The target was a Mov34/MPN/PAD-1 family protein from Kordiimonas.

Target sequence: MARVTIASGLIERLEEHARLWLPKEGCGLLLGNLRGPVTEVVDIAFSGNVTAQDPRKTFEIDPSLIIRLQKEARAGGLQIVGVWHSHPSGVAEPSETDKARSEVAGWVWIITGIQADICTTNAFLVSENDPHSFLPLSDI

Starting binder sequence: RRRRRSRYRRAVRGFLRIFLQSQPDDGDDEEIERLTREFYRSPDQTSESLVRLIRAIAARFPKDVSERFDVDAFIREIRRQ

Modelled complex:
Amino acid sequence: MARVTIASGLIERLEEHARLWLPKEGCGLLLGNLRGPVTEVVDIAFSGNVTAQDPRKTFEIDPSLIIRLQKEARAGGLQIVGVWHSHPSGVAEPSETDKARSEVAGWVWIITGIQADICTTNAFLVSENDPHSFLPLSDI
Amino acid sequence: RRRRRSRYRRAVRGFLRIFLQSQPDDGDDEEIERLTREFYRSPDQTSESLVRLIRAIAARFPKDVSERFDVDAFIREIRRQ
């Protein structure tokens, strides 16, 4: 059974960053370790939102960050274990666009809904059998 | 303009997928990372910035890919449009 742990203080950092990006979606890559059935989310690498579409409703990670982080992982650093982004709608759930754009089975997605200074943060695991299927995680 | 930007981004994503699957050397990573950042952060995403990035990536393609793909023909077509 797959489980996810999230480093102390990380959720607060994500929610703070979501506020800085309003009214646009903030985003970043989750860094950590795979330990058997457990994904350890240890840190976040924040990305500029480089989407060519409406940044209030979509996000796109800057691919140069992916290149750098994969280089660091090969050198013994933390691995990319997932993605974070915020929803200025306040809804902390994957949108249809999020589901359609998910390509990596087994990644963790953390989504922060923010509206009127209220944040809600939820986590999801992308199914090993279907990269477009998201399984809610209750213990974050 | 929107269709050109979308076509350029699609091309870059395709080239980057090949690059990242080849597990590149550290030196290759630094140049491709810089050119990728410049392309995605540029408000104008010009054909020149696209071509510079695509040429750098294509120079690092595995032999079996480079033998089946004519990057110069691809660049000529992009500039014609």

All structures and binding outcomes came from computed predictions, not measurements.

The first variant changed binder Arg17 to Tyr, Asp26 to Pro and Arg41 to Asp. Only Arg41 had reached the target, grazing its Asp62. With these mutations in place, the binder was predicted to fall far short of the starting design. No reliable bound arrangement emerged, so contacts could not explain the loss.

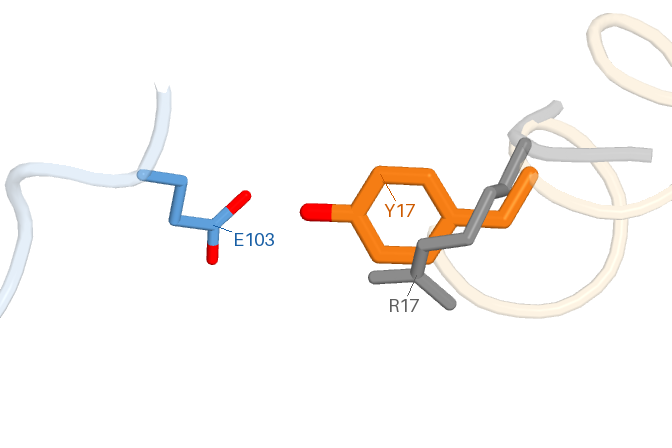
Arg17 to Tyr near target Glu103, with the variant overlaid on the earlier pose (old side chain gray, new orange, target blue). These views use one predicted model apiece and draw its polar contacts as dashes; the description keeps to bonds found in a majority of the models.

The second variant changed Ile18 to Thr in helix 1 and Glu33 to Ile in helix 2. Ile18 had no persistent contact, while Glu33 lay against target Ser64, Ile67 and Arg68, forming a salt bridge with the last. Predicted binding went up, and this became the running best. Thr18 stayed free, Ile33 rested on target Ile67 and Arg68, and binder Glu30 switched its salt bridge from target Lys71 to Arg68. A shorter side chain may have fitted position 33 better, although neither mutation was tested alone.

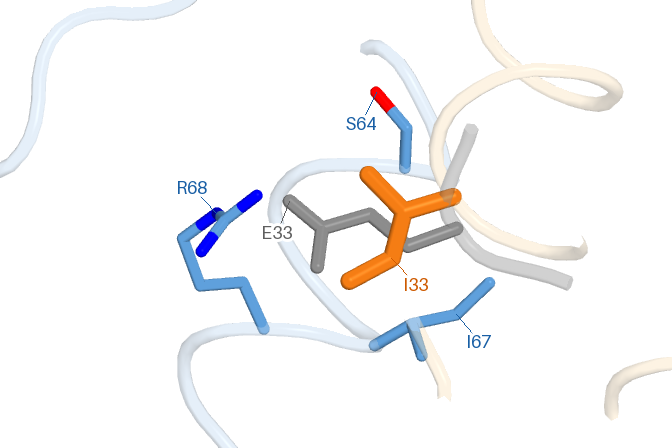
Glu33 to Ile beside target Ser64, Ile67 and Arg68.

Next came Arg5 to Ile, Asp28 to Ala and Ile33 to Glu. On the target, Arg5 had touched Ala52, Asp28 had brushed Lys71, and Ile33 had met Ile67 and Arg68. Engagement was expected to be severely impaired. Ile5 only grazed target Ala52, Ala28 made no lasting contact, and binder Glu30 returned from target Arg68 to Lys71. Undoing the arrangement around position 33 probably contributed.

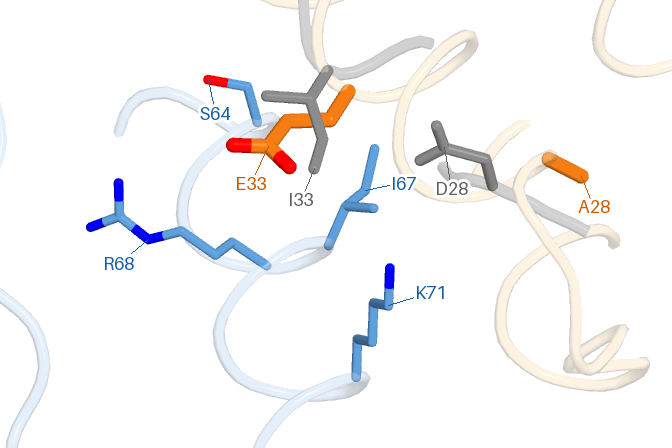
Ile33 to Glu and Asp28 to Ala with target Ser64, Ile67, Arg68 and Lys71.

The fourth variant combined Leu16 to Glu, Phe19 to His and Ile33 to Met. Leu16 had covered target Pro63 and Ile67, Phe19 had skimmed Ile67, and Ile33 had touched Ile67 and Arg68. In silico, affinity declined sharply relative to the running best, and the binder could not be placed reliably. Putting a charge against a nonpolar patch at position 16 was one plausible cause.

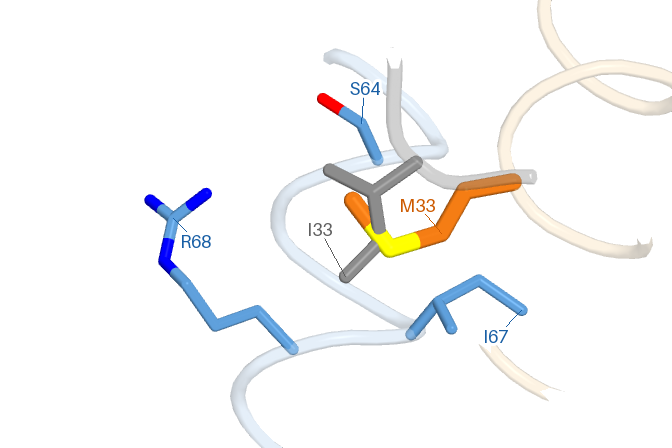
Ile33 to Met beside target Ser64, Ile67 and Arg68.

Arg2 to Ala and Asp26 to Pro altered two binder loop residues with no stable target contact. The predicted outcome was a large loss of binding, with no dependable model of the complex. Proline restricts the backbone and may have distorted the loop between helices 1 and 2.

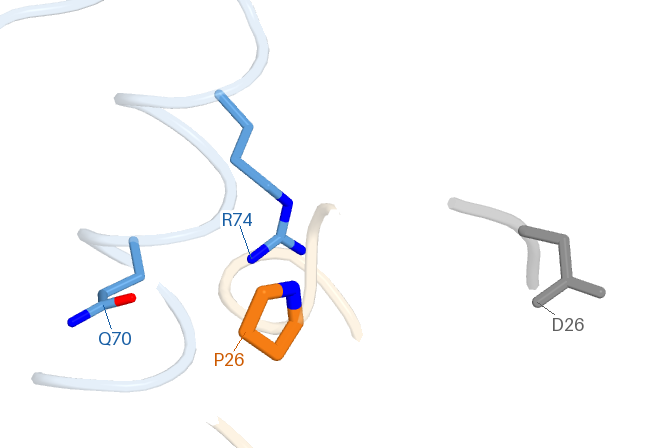
Asp26 to Pro near target Gln70 and Arg74, with the variant overlaid on the earlier pose.

The sixth variant carried Arg13 to Gln, Gly27 to Ile and Asp29 to Glu. Arg13 had formed a salt bridge with target Glu60, Gly27 had grazed target Lys71, and Asp29 had lain against target Ile67 and Lys71. So modified, the modelled binder appeared to underperform the running best by a wide margin. Gln13 touched target Ile66, Ile27 met target Lys71, and Glu29 contacted target Arg68 and paired with Lys71. These contacts apparently did not offset the salt bridges lost from binder positions 13 and 17 to target Glu60 and Glu103.

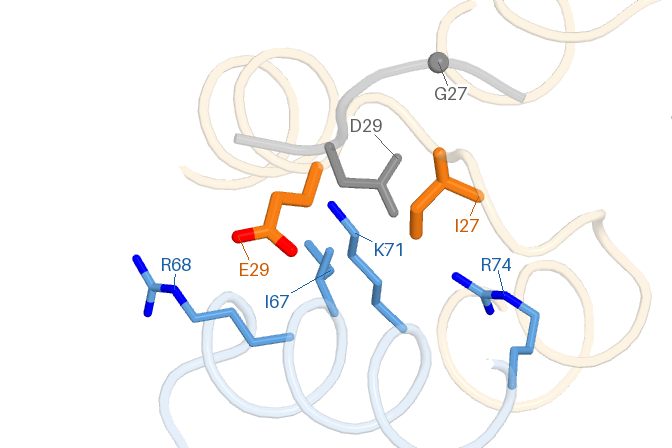
Asp29 to Glu and Gly27 to Ile with target Ile67, Arg68, Lys71 and Arg74.

The seventh variant changed Arg2 to Ala, Arg17 to Tyr and Asp29 to Tyr. Arg2 had been free, Arg17 had paired with target Glu103, and Asp29 had touched target Ile67 and Lys71. Computed binding rose, and all three mutations were carried forward. In a shifted pose, Tyr17 nestled against target Leu29, Ile66, Val104 and Trp107 and made a backbone hydrogen bond to Gln70. Binder Tyr29 kept its predecessor's partners, and Ala2 brushed target Gln53. Covering a hydrophobic patch with an aromatic ring probably helped. Tyr17 and Ala2 had each appeared in a poor variant containing Pro26, which cast suspicion on that proline.

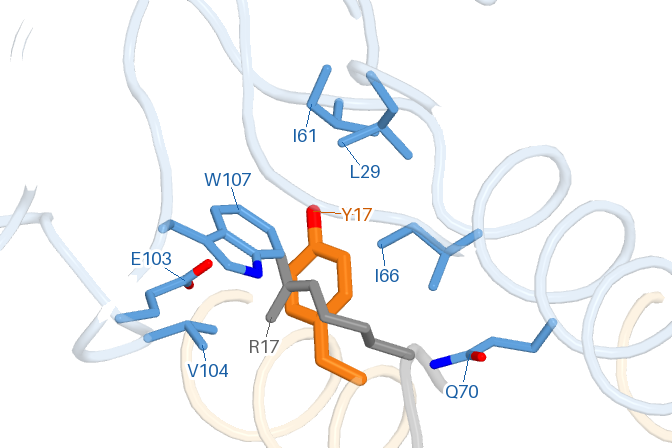
Arg17 to Tyr among target Leu29, Ile66, Gln70, Val104 and Trp107, with the old binder overlaid on the new pose.

Arg9 to His, Thr18 to His and Ile33 to Asp followed. Arg9 had paired with target Glu60 and hydrogen-bonded to the Val50 backbone, Thr18 had been free, and Ile33 had touched target Ser64, Ile67 and Arg68. Engagement was predicted to be enhanced, making this the running best. His9 only skimmed target Glu60, but His18 reached target Val104, and Asp33 hydrogen-bonded to target Ser64 while staying against Ile67. The added packing and the short polar contact may have outweighed the loss of Arg9's bonds.

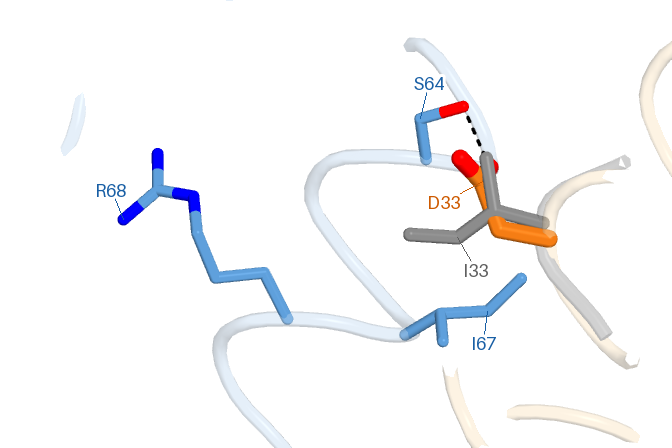
Ile33 to Asp beside target Ser64, Ile67 and Arg68.

The ninth variant introduced Arg5 to Ile, Ala11 to Pro and Gln23 to Leu. Only Gln23, in the loop, had a regular contact, a backbone hydrogen bond to target Arg74. Computed affinity fell far below that of the running best. Leu23 kept that bond, Ile5 was free and Pro11 touched target Glu103, but the pose moved and Tyr17 left target Leu29 and Ile66. Proline may have disturbed helix 1 and displaced the aromatic ring.

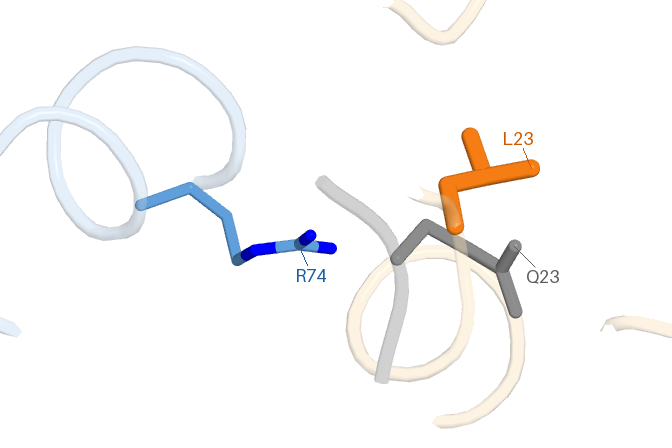
Gln23 to Leu beside target Arg74.

The tenth variant paired Ala11 to Pro with Asp26 to Pro, at two positions without sustained target contact. The result was a large predicted loss of binding. Pro11 met target Arg101 and Glu103, Pro26 stayed free, and a shift in pose again pulled Tyr17 from target Leu29 and Ile66. The recurrence supported the inference that proline did not suit this part of helix 1.

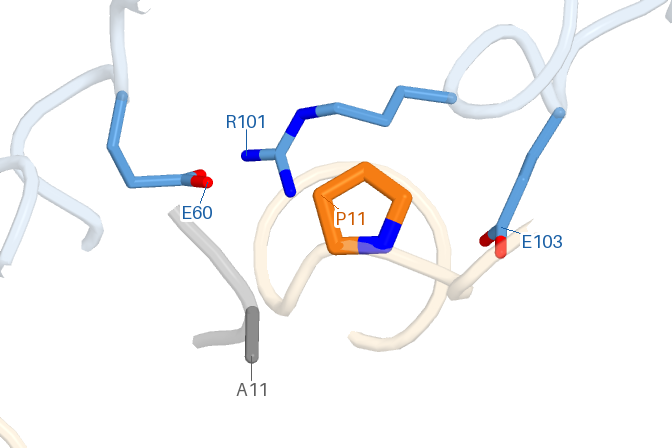
Ala11 to Pro near target Glu60, Arg101 and Glu103, with the old binder overlaid on the new pose.

Arg3 to Glu and Asp26 to Pro also replaced residues that had not consistently touched the target. With both in place, the binder was predicted to underperform the running best. Neither new residue made contact, yet Tyr17 lost target Leu29 and its backbone bond to Gln70, and binder Gln21 lost its backbone bond to target Arg74. The effect seemed indirect, perhaps transmitted through the loop.

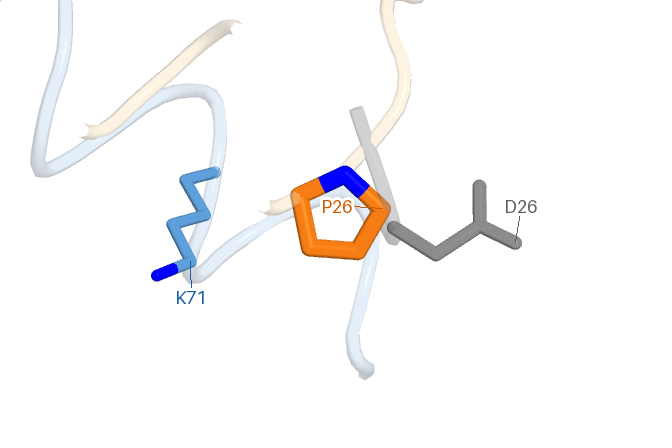
Asp26 to Pro near target Lys71.

The twelfth variant changed His9 to Arg, Tyr29 to Asp and, in helix 3, Ile54 to Phe. His9 had grazed target Glu60, Tyr29 had covered target Ile67 and Lys71, and Ile54 had been outside the interface. Predicted binding went down steeply. Arg9 regained its bonds to target Val50 and Glu60, Asp29 traded packing for a salt bridge with target Arg74, and binder Ile32 left target Ile67. Uncovering Ile67 may have cost more than the salt bridges supplied, though Phe54, still without target contact, could have affected the fold.

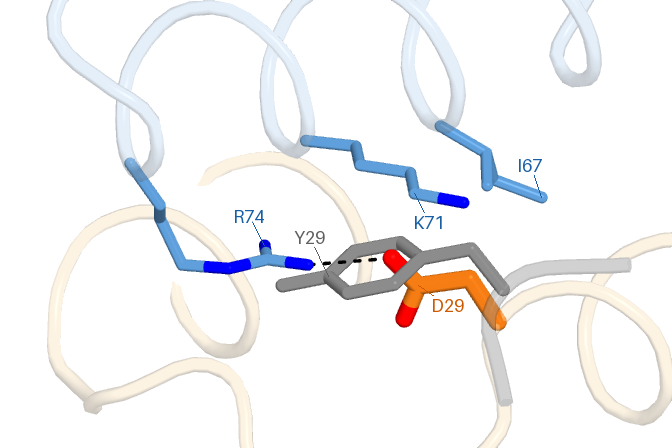
Tyr29 to Asp with target Ile67, Lys71 and Arg74.

Tyr17 to Ser and Tyr29 to Trp came next. Tyr17 had occupied the target patch of Leu29, Ile66, Val104 and Trp107, while binder Tyr29 had rested on target Ile67 and Lys71. In silico, affinity declined greatly. Ser17 kept only target Trp107 and the backbone bond to Gln70, whereas Trp29 retained both partners and added target Arg74. Serine was probably too small to cover the hydrophobic patch.

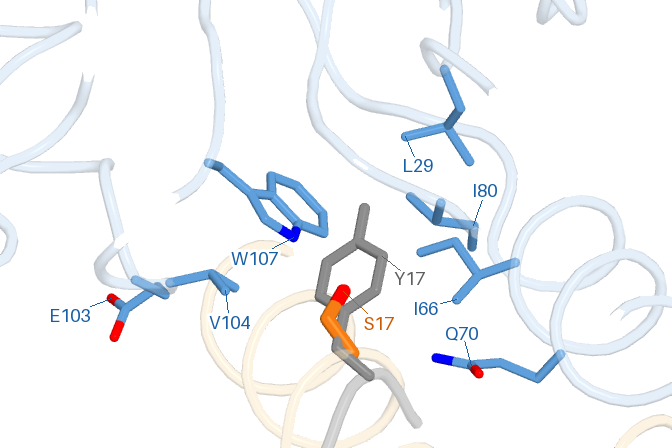
Tyr17 to Ser among target Leu29, Ile66, Gln70, Val104 and Trp107.

The fourteenth variant combined Arg3 to Glu, Glu30 to Asp and Ser47 to Ala, one per helix, at positions lacking steady target contact. Engagement was expected to be impaired. Glu3 brushed target Gln53 and the other two stayed free, while binder Gln21 and Asp25 lost contacts with target Arg74. The mutated residues' own contacts did not explain the decline.

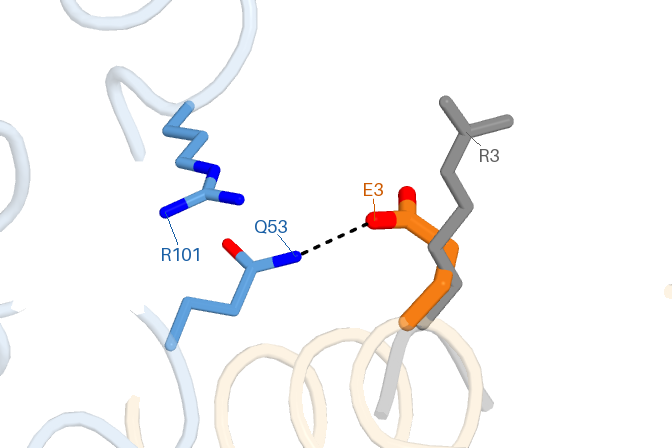
Arg3 to Glu near target Gln53 and Arg101.

The fifteenth variant carried His18 to Tyr, Asp25 to Glu and Tyr40 to Phe. On the target, His18 had touched Val104, Asp25 had met Arg74 and Ala75, and Tyr40 had lain on Pro63. The computed outcome was a large loss of binding. Tyr18 and Phe40 kept those partners, but Glu25 disengaged and binder Leu16 lost its backbone bond to target Gln70. The longer acid may have fitted the loop poorly, though its effect was not isolated.

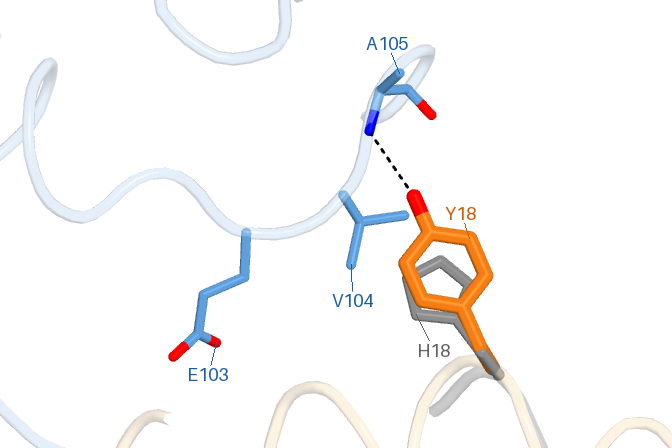
His18 to Tyr beside target Glu103, Val104 and Ala105.

The sixteenth variant changed Gly14 to Ile and Gln21 to Pro. Gly14 had no lasting contact, and Gln21 had made a backbone hydrogen bond to target Arg74. With both in place, the modelled binder appeared roughly to match the running best, which was retained. Ile14 reached target Glu103, and Pro21 leaned on target Gln70 instead of bonding to Arg74. Gains and losses may have cancelled.

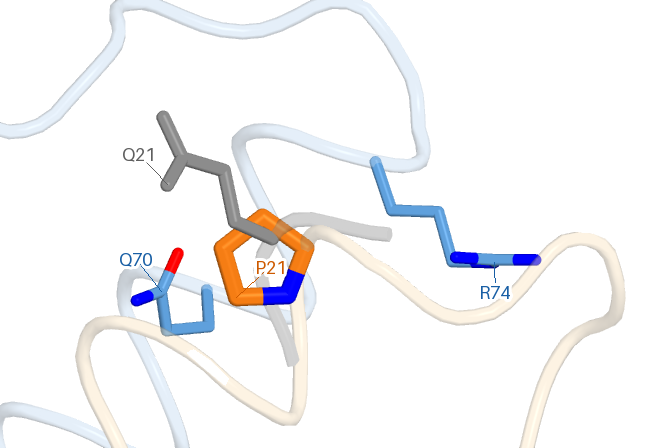
Gln21 to Pro with target Gln70 and Arg74.

The eighth variant was the overall best and was predicted to bind far better than the starting design. Its net mutations were Arg2 to Ala, Arg9 to His, Arg17 to Tyr, Ile18 to His, Asp29 to Tyr and Glu33 to Asp.

Final binder sequence: RARRRSRYHRAVRGFLYHFLQSQPDDGDYEEIDRLTREFYRSPDQTSESLVRLIRAIAARFPKDVSERFDVDAFIREIRRQ

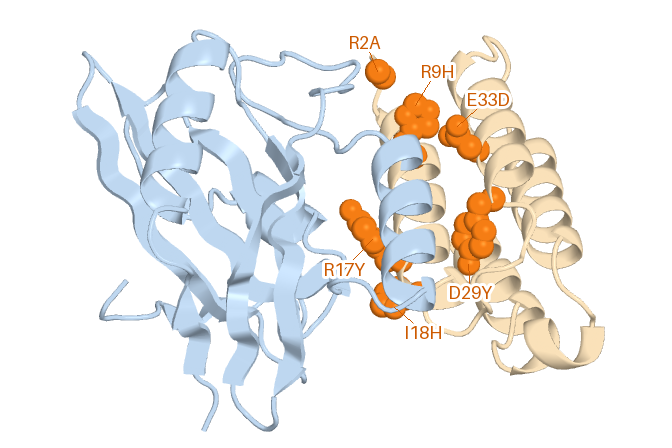
The final complex, with the target pale blue, the binder pale orange and side chains differing from the start as orange spheres.

Although mutations were only tested in groups, the predictions favored covering two nonpolar areas of the target. The patch of Leu29, Ile66, Val104 and Trp107 was best served by a large aromatic residue, binder Tyr17, with His18 alongside. The target helix bearing Pro63 and Ile67 suited the nonpolar surfaces of binder Leu16, Leu20, Tyr29, Ile32, Thr36 and Tyr40. Around these, the favored design used a positive Arg13 to pair with target Glu60 and Glu103, a small polar Ser6 to bond with target Gln53 and Glu60, and a short Asp33 to bond with target Ser64. Its loop held target Arg74 through backbone bonds from binder positions 21 and 23 and packing from Asp25.

The predictions disfavored variants with proline at binder position 11 or 26, although one was tolerated at 21. They also went against those with a charge at 16, a small residue at 17, a neutral residue at 13 or a longer side chain at 25 or 33, and against giving up packing on target Ile67 for extra salt bridges.